# Mutating a minibinder against a RelE/ParE family toxin

The target is a type II toxin-antitoxin system RelE/ParE family toxin from an Elusimicrobiota bacterium.

Target sequence: MFSLVYHPLVAKDIVGINRDIRQRLAKAIQERLSSHPESYGKPLRGDLAGYWTLRVGDYRVVYRVVKHEVWIFAIINRRDVYSEVMNRLSWGASAEA

Starting binder: QKKKEEEEEEEDEYDREMKLLIFLFMYMTAGRIAAETGDEEAKKLRREMKEALKSAKSPEELLKNYPEFFKRFEKVMEKYMSQ

Predicted complex (target, then binder):
């Protein structure tokens, strides 16, 4: 129904994910996004309008629906990336933040 | 309902969280594209995003120029995918 299009760097990143988690991601993406990408995902608003997210455990799959294709823009481990952002956000804990 | 107001506030926070996650993803990915290909737009974008990360004093300040960074990243990504 919908073709899945992965950015090459995203496809490369998936290989580094734990095998059980990678299989869950691949299954969720295939089953949900190739059939009903706008039913299973949550649309982003504002500056990211036109993009969608799918939650799979700690991961967020960011994608667009263009015609009959689902373009997988990013697969983000929320915990790992959020830790880096939260280190930066601790700027507000300093007097100069 | 009161739940409606709470859900809207949670959606605003979710959207901001996703912007931050996507910003860091774009920064790292532009760096990888620049390293692999030498693309001048990817190099320039990475440098500007790095400067924004170093100079921002809050998440709100970091996200001020988000629409421009996002548009430029889309172009860099599109070019990379076309090889």
């Amino acid at each position: 129904m919908f073709s899945l299009v992965y950015h090459p760097l995203v496809a490369k990143d998936i290989v580094g994910i734990n095998r059980d988690i990678r299989q869950r991601l691949a299954k969720a993406i295939q089953e949900r996004l190739s059939s009903h990408p706008e039913s299973y995902g949550k649309p982003l608003r504002g500056d990211l309008a036109g993009y969608w997210t799918l939650r799979v455990g700690d991961y967020r799959v960011v994608y667009r629906v263009v015609k009959h294709e689902v373009w997988i823009f990013a697969i983000i481990n929320r915990r790992d990336v959020y830790s880096e952002v939260m280190n930066r956000l601790s700027w507000g804990a300093s007097a100069e933040a | 309902q009161k739940k409606k107001e709470e859900e809207e506030e949670e959606e605003d926070e979710y959207d901001r969280e996703m912007k931050l996650l996507i910003f860091l993803f774009m920064y790292m990915t532009a760096g990888r594209i620049a390293a692999e290909t030498g693309d001048e737009e990817a190099k320039k974008l990475r440098r500007e995003m790095k400067e924004a990360l170093k100079s921002a004093k809050s998440p709100e300040e970091l996200l001020k120029n988000y629409p421009e960074f996002f548009k430029r990243f889309e172009k860099v990504m599109e070019k990379y995918m076309s090889q």

Every structure and outcome here is a computed prediction, with no binding measured in the lab.

## Tyr14Asp, Asp15Gln, Leu21Met and Pro67Gly

What do these mutations do to the starting binder?

Result: The mutant ranks higher and becomes the incumbent. In helix 1, Asp14 pairs with the target's Lys42, replacing tyrosine's packing there and its hydrogen bond to Thr53. Gln15 trades a salt bridge with target Arg45 for hydrogen bonds to the backbone of that loop, and Met21 reaches target Arg60 while leaving Tyr82. In helix 3, Gly67 adds a backbone hydrogen bond to target Asp47. No single mutation can take the credit.

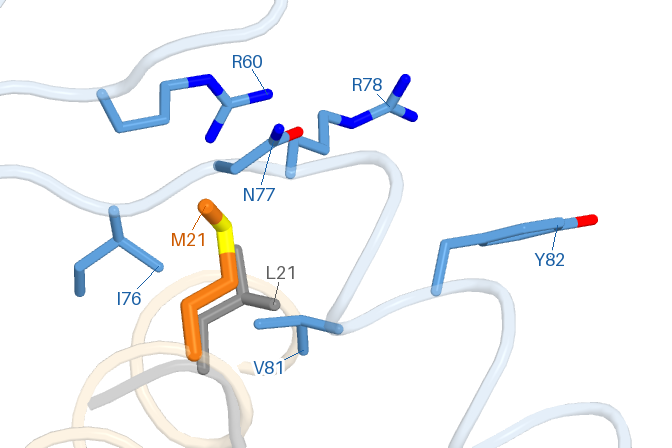
Leu21Met beside target Arg60, Ile76, Arg78 and Tyr82, with the old side chain gray, the new one orange and target residues blue. Throughout, dashed lines are the polar contacts of just the one model drawn; the discussion ignores those that don't recur across predictions.

## Glu17Phe

Can a ring replace this helix 1 acid?

Result: It ranks lower than the incumbent. Phe17 lies against the target's Arg78 and Tyr82 but cannot form glutamate's salt bridge with Arg78. The charge pair seems worth more than the added packing.

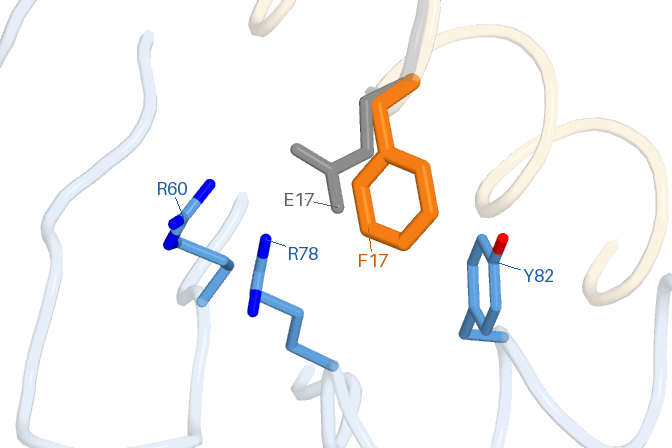
Glu17Phe with target Arg60, Arg78 and Tyr82.

## Phe73Lys

How does lysine fare in helix 3?

Result: The mutant ranks far lower, and no reliable binding pose emerges. The binder's Phe73 rests against the target's own Phe73, and a charged amine is probably a poor partner for that nonpolar ring.

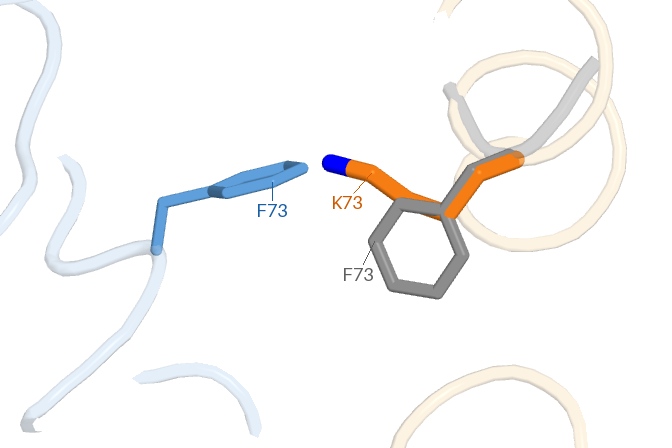
Phe73Lys laid onto the earlier design's pose, beside target Phe73.

## Phe25Lys

What about the same swap in helix 1?

Result: This one ranks lower. Phe25 covers the target's strand residues Phe73, Ala74 and Ile76, whereas Lys25 leaves them for a salt bridge with target Asp13. The new pair apparently cannot repay the lost hydrophobic contact.

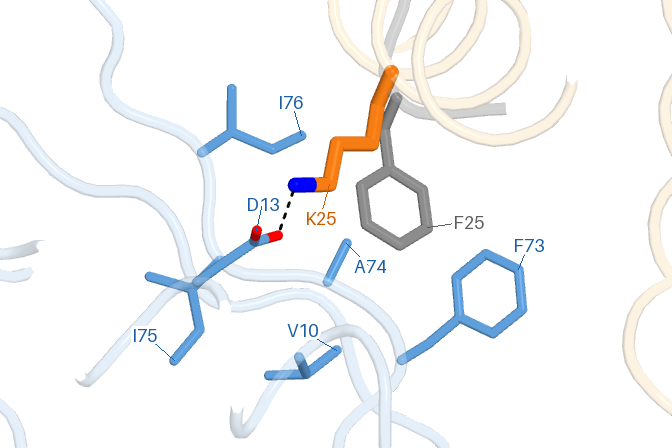
Phe25Lys with target Asp13, Phe73, Ala74 and Ile76.

## Leu24Val

What happens with a shorter side chain here?

Result: The mutant ranks far higher and takes over as incumbent. Leu24 in helix 1 touches the target's Val81, while Val24 meets both Val81 and Val85. Binder Met77 also gains a backbone hydrogen bond to target His7. Valine may let the helices nest better, though these modest changes do not fully explain so large a gain.

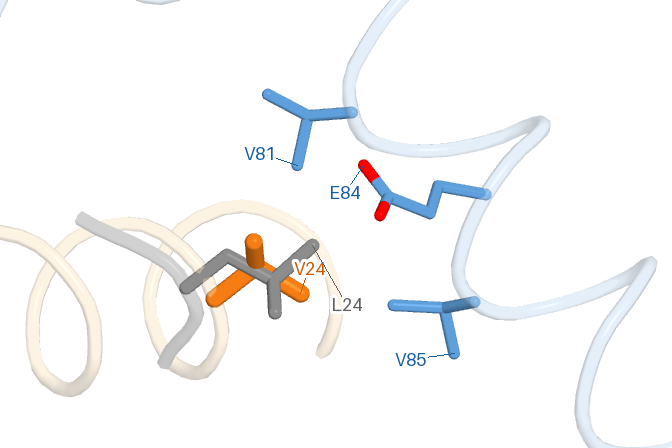
Leu24Val with target Val81, Glu84 and Val85.

## Lys54His

Does histidine in helix 2 make a difference?

Result: The ranking is about level, so the incumbent stays. Lys54 has a backbone hydrogen bond to the target's Arg88, and His54 makes no lasting contact. That bond appears to matter little.

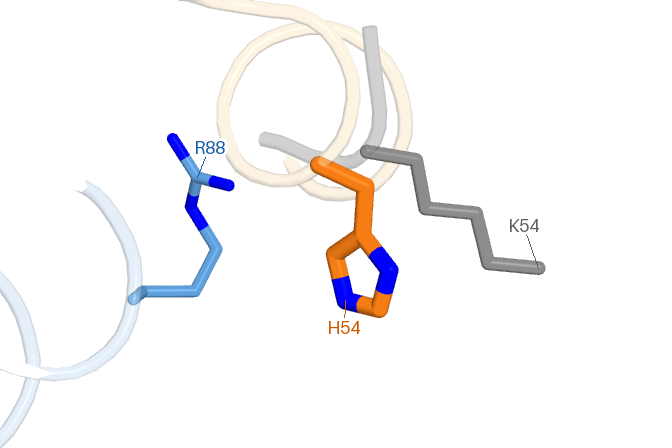
Lys54His near target Arg88.

## Gln15Lys and Lys54Met

How does this pair compare?

Result: It ranks far lower. Lys15 loses glutamine's hold on the target loop from Pro43 to Arg45, and binder Asp12 loses its salt bridge to that arginine. Met54 gives up the bond to target Arg88 and only grazes Leu89. Since histidine is tolerated at 54, a positive charge near Arg45 is the likelier cause, though it is not tested alone.

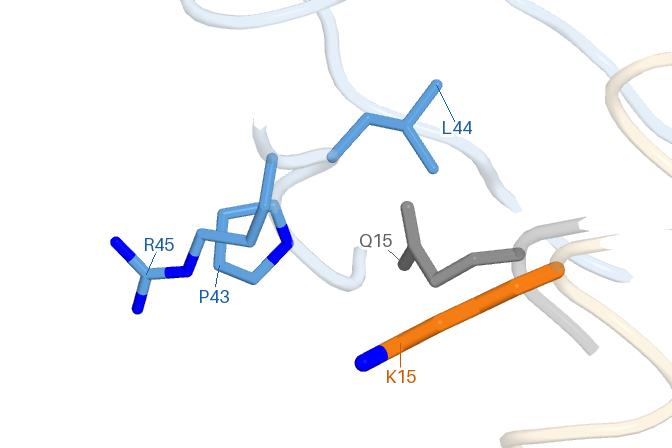
Gln15Lys with target Pro43, Leu44 and Arg45.

## Arg32Val, Pro59Tyr, Gly67Ala and Glu74Asp

Where do these mutations leave the design?

Result: Far lower in rank, with no dependable pose. In the incumbent, Arg32 pairs with target Asp13, Pro59 touches target Leu89, Gly67 bonds to target Asp47, and Glu74 bonds to and leans on target Tyr51. With all these changed together and no trustworthy structure, the cause stays open.

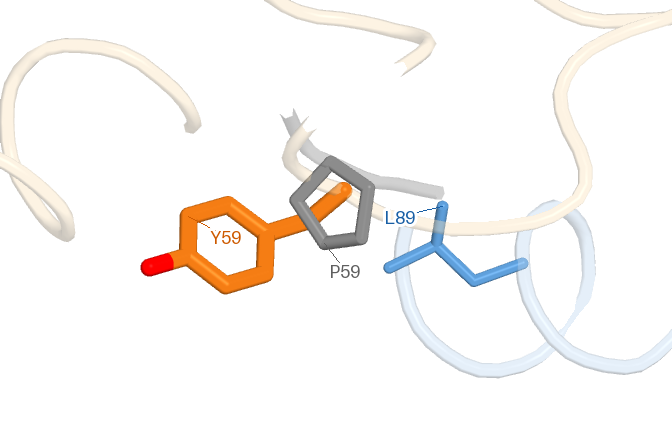
Pro59Tyr near target Leu89.

## Lys54Gln

Does a neutral amide change things?

Result: The mutant roughly ties with the incumbent, which stays. Like histidine, Gln54 drops the backbone bond to target Arg88 at no evident cost, again suggesting that this position contributes little.

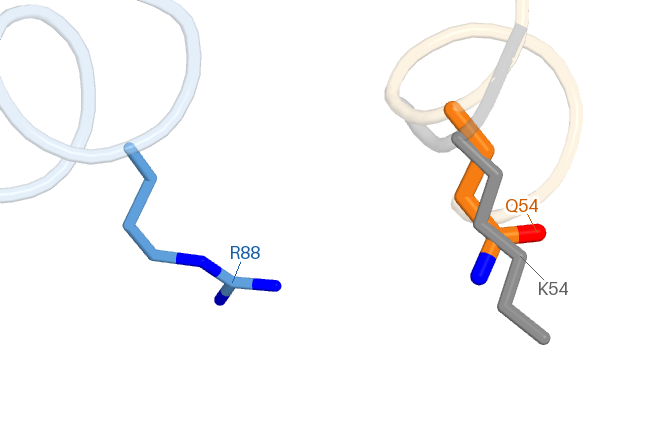
Lys54Gln near target Arg88.

## Phe25Met and Glu74Ser

What follows from a flexible chain at 25 and a small hydroxyl at 74?

Result: The design ranks far lower. Met25 still touches target Ala74 and Ile76, and Ser74 keeps the hydrogen bond to target Tyr51 but no longer lies against its ring. The binder's Phe70 and Phe73 both lose the target's Phe73. The aromatic cluster seems to loosen, through either mutation or both.

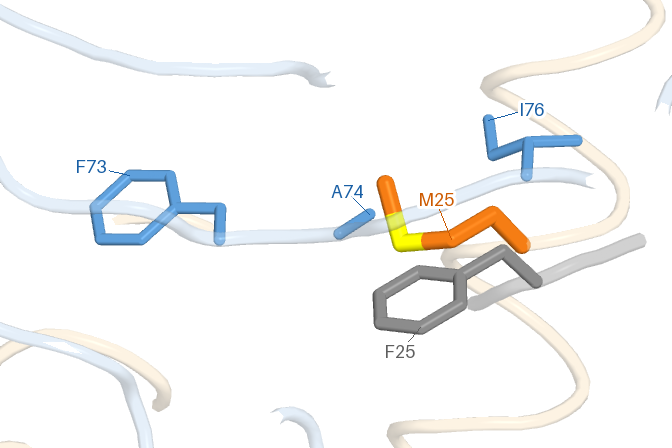
Phe25Met with target Phe73, Ala74 and Ile76.

## Leu20Arg, Leu53Ala, Glu74Gln and Tyr80Asp

What do changes across all the helices bring?

Result: A far lower ranking. Arg20 loses leucine's contact with target Met86, and Ala53 loses a backbone bond to target Arg88. Gln74 keeps only the hydrogen bond to target Tyr51. Asp80 scarcely reaches target Leu9, where tyrosine covered both His7 and Leu9. Thinner packing at several sites plausibly adds up.

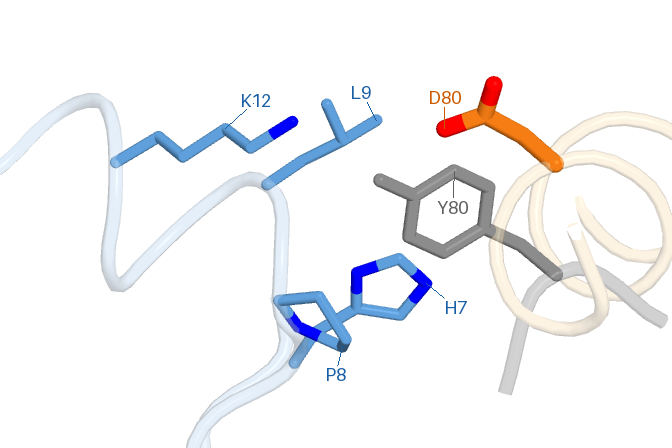
Tyr80Asp with target His7, Pro8, Leu9 and Lys12.

## Asp12Ser, Gln15Arg, Glu74Phe and Tyr80Phe

How does the binder respond to this set?

Result: It ranks far lower. Ser12 gives up the salt bridge to target Arg45, and Arg15 replaces glutamine's backbone bonds with a positive charge beside that arginine. Phe74 contacts target Tyr51, Val62 and Phe73 but cannot keep the hydrogen bond, while Phe80 only brushes target His7 and Pro8. Repulsion at Arg45 would fit the Lys15 mutant too, but the blame may be shared.

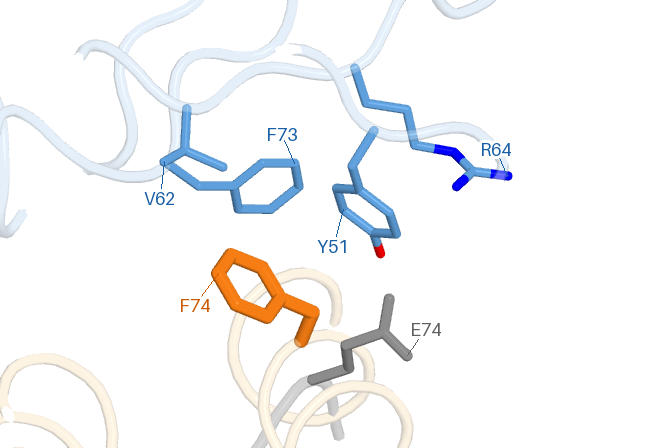
Glu74Phe with target Tyr51, Val62, Arg64 and Phe73.

## Ile22Leu and Met81Ala

What comes of reshaping one nonpolar residue and trimming another?

Result: The mutant ranks higher and is the new incumbent. Leu22 keeps target Leu48 and shifts from Val62 to Ile76. Ala81, near the end of helix 3, keeps target Pro8 but releases His7 and Trp71. Leucine may fit better, and both new residues favor helices, but their effects cannot be separated.

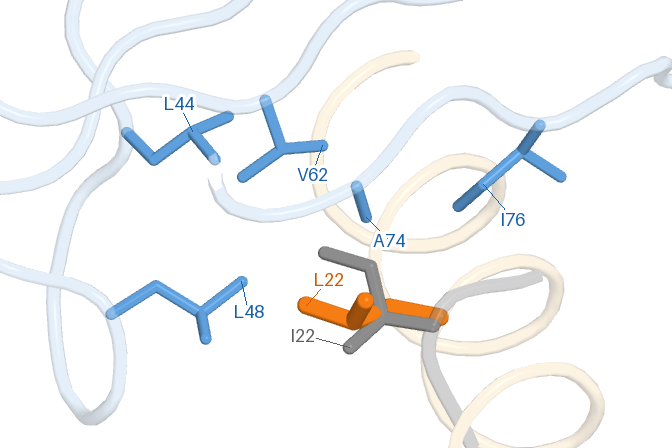
Ile22Leu with target Leu48, Val62 and Ile76.

## Leu20Val

Does position 20 behave like position 24?

Result: No, the mutant ranks lower. Leu20 has no persistent target contact in this incumbent, and Val20 picks up target Trp91. However, binder Tyr80 and Ala81 lose the target's His7, Pro8 and Leu9. A small shift of the whole binder could explain those distant losses.

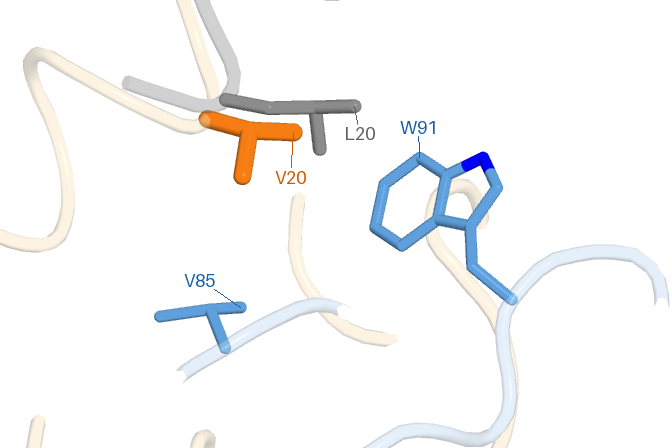
Leu20Val with target Val85 and Trp91.

## Met18Glu, Pro59Asp, Met77Thr and Ala81Arg

What is the effect of making these sites polar?

Result: The mutant ranks far lower and has no convincing pose. In the incumbent, Met18 sits against target Leu44 and Arg60, Met77 against target His7 and Phe73, and Ala81 against target Pro8, while Pro59 has no stable partner. Polar groups probably suit the packed sites poorly, but none can be singled out.

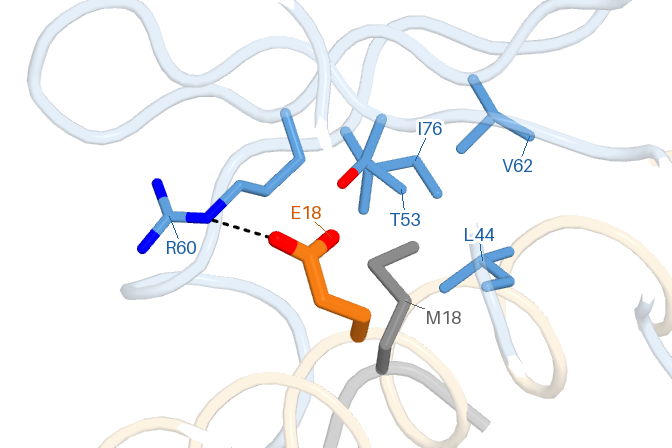
Met18Glu with target Leu44, Thr53 and Arg60.

## Leu22Asn

Can an amide of similar size stand in for leucine?

Result: It ranks far lower. Leu22 fits against the target's Leu48 and Ile76, which Asn22 hardly reaches. Those side chains offer an amide no hydrogen bonds, so the position appears to need a hydrophobic residue.

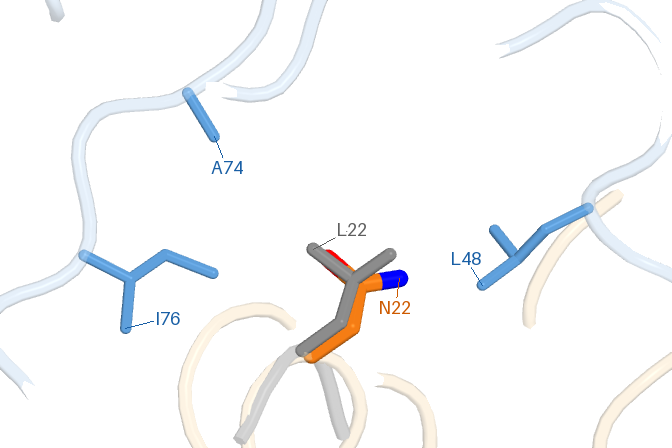
Leu22Asn with target Leu48, Ala74 and Ile76.

## Met18Leu and Tyr66Phe

What do these conservative swaps do?

Result: The ranking barely moves, and the incumbent stays. Leu18 adds target Thr53 and Val62 to methionine's contacts, and Phe66 keeps target Leu48 and adds Asp47. Binder Asp14 gains salt bridges, but binder Gln15 and Gly67 lose backbone bonds to target Pro43 and Asp47. Gains and losses may cancel.

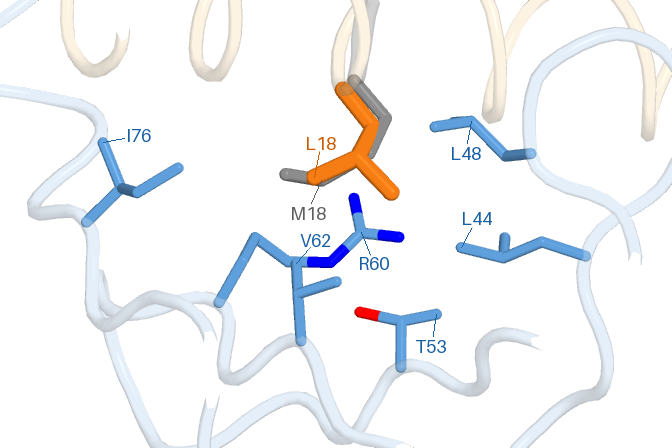
Met18Leu with target Leu44, Thr53, Arg60 and Val62.

## Glu11Val, Met21Arg, Tyr66Asn and Phe73Leu

How does this combination rank?

Result: Far lower than the incumbent. Val11 loses the salt bridge to target Arg45, and Leu73 loses touch with the target's Phe73. Asn66 stays on target Leu48 and gains a backbone bond to Asp47. Arg21 bonds to the backbone of target Arg78 but leaves Arg60, and binder Glu17 stops pairing with Arg78. The lost charge pairs and ring contact likely outweigh the new bonds.

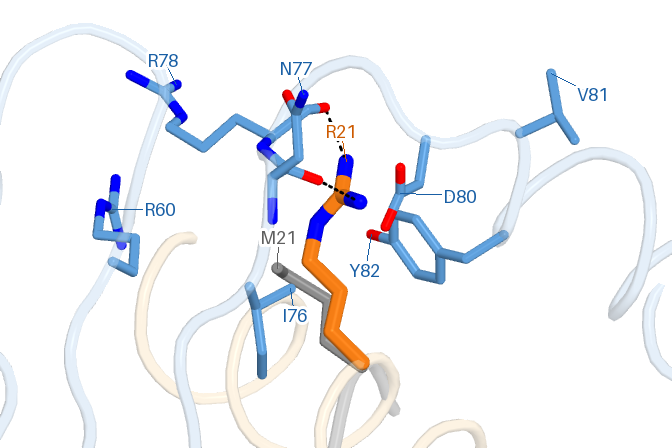
Met21Arg with target Arg60, Ile76, Arg78 and Tyr82.

## Met18Asn and Arg32Asn

What happens with asparagine at both of these helix 1 sites?

Result: The mutant ranks lower. Asn18 keeps target Leu44 but loses Arg60, and Asn32 drops the salt bridge to target Asp13. Binder Tyr80 also slips off target His7 and Leu9. Either mutation could be responsible.

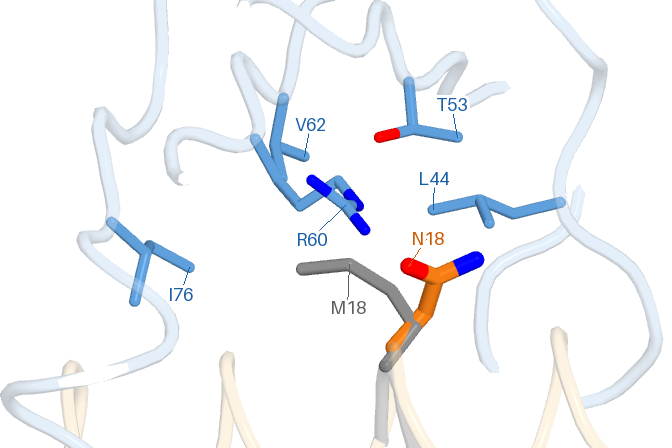
Met18Asn with target Leu44, Thr53 and Arg60.

## What this target wants

The best design carries Tyr14Asp, Asp15Gln, Leu21Met, Ile22Leu, Leu24Val, Pro67Gly and Met81Ala. It ranks far higher than the start, with a confidently predicted interface.

Final binder: QKKKEEEEEEEDEDQREMKLMLFVFMYMTAGRIAAETGDEEAKKLRREMKEALKSAKSPEELLKNYGEFFKRFEKVMEKYASQ

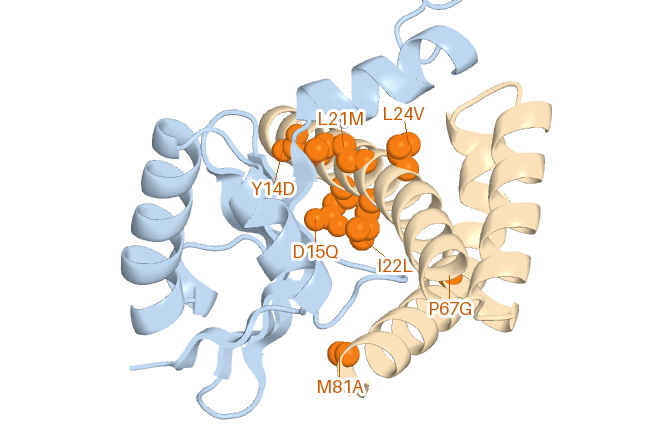
The final complex, with the target pale blue, the binder pale orange and side chains that differ from the start as orange spheres.

The predictions favor a hydrophobic center built from helices 1 and 3. The clearest evidence is for binder Val24 against target Val81 and Val85, a nonpolar residue such as leucine at 22 against target Leu48 and Ile76, and phenylalanines at 25 and 73 on the target's strands. Binder Met18, Met21, Phe70, Met77 and Tyr80 extend that surface, though none is tested alone.

Around it, the predictions favor complementary charges: binder acids at 11 and 12 for target Arg45, at 14 for Lys42 and at 17 for Arg78, with binder Lys19 and Arg32 facing target Asp47 and Asp13. Binder Gln15 and Gly67 bond to the target's loop, and Glu74 both bonds to and rests on target Tyr51. Only the acid at 17 is tested in isolation.

The predictions argue against lysine at binder positions 25 and 73, asparagine at 22 and valine at 20, and, less certainly, against a positive charge at 15 or replacing Glu74. Position 54 accepts histidine or glutamine with little change.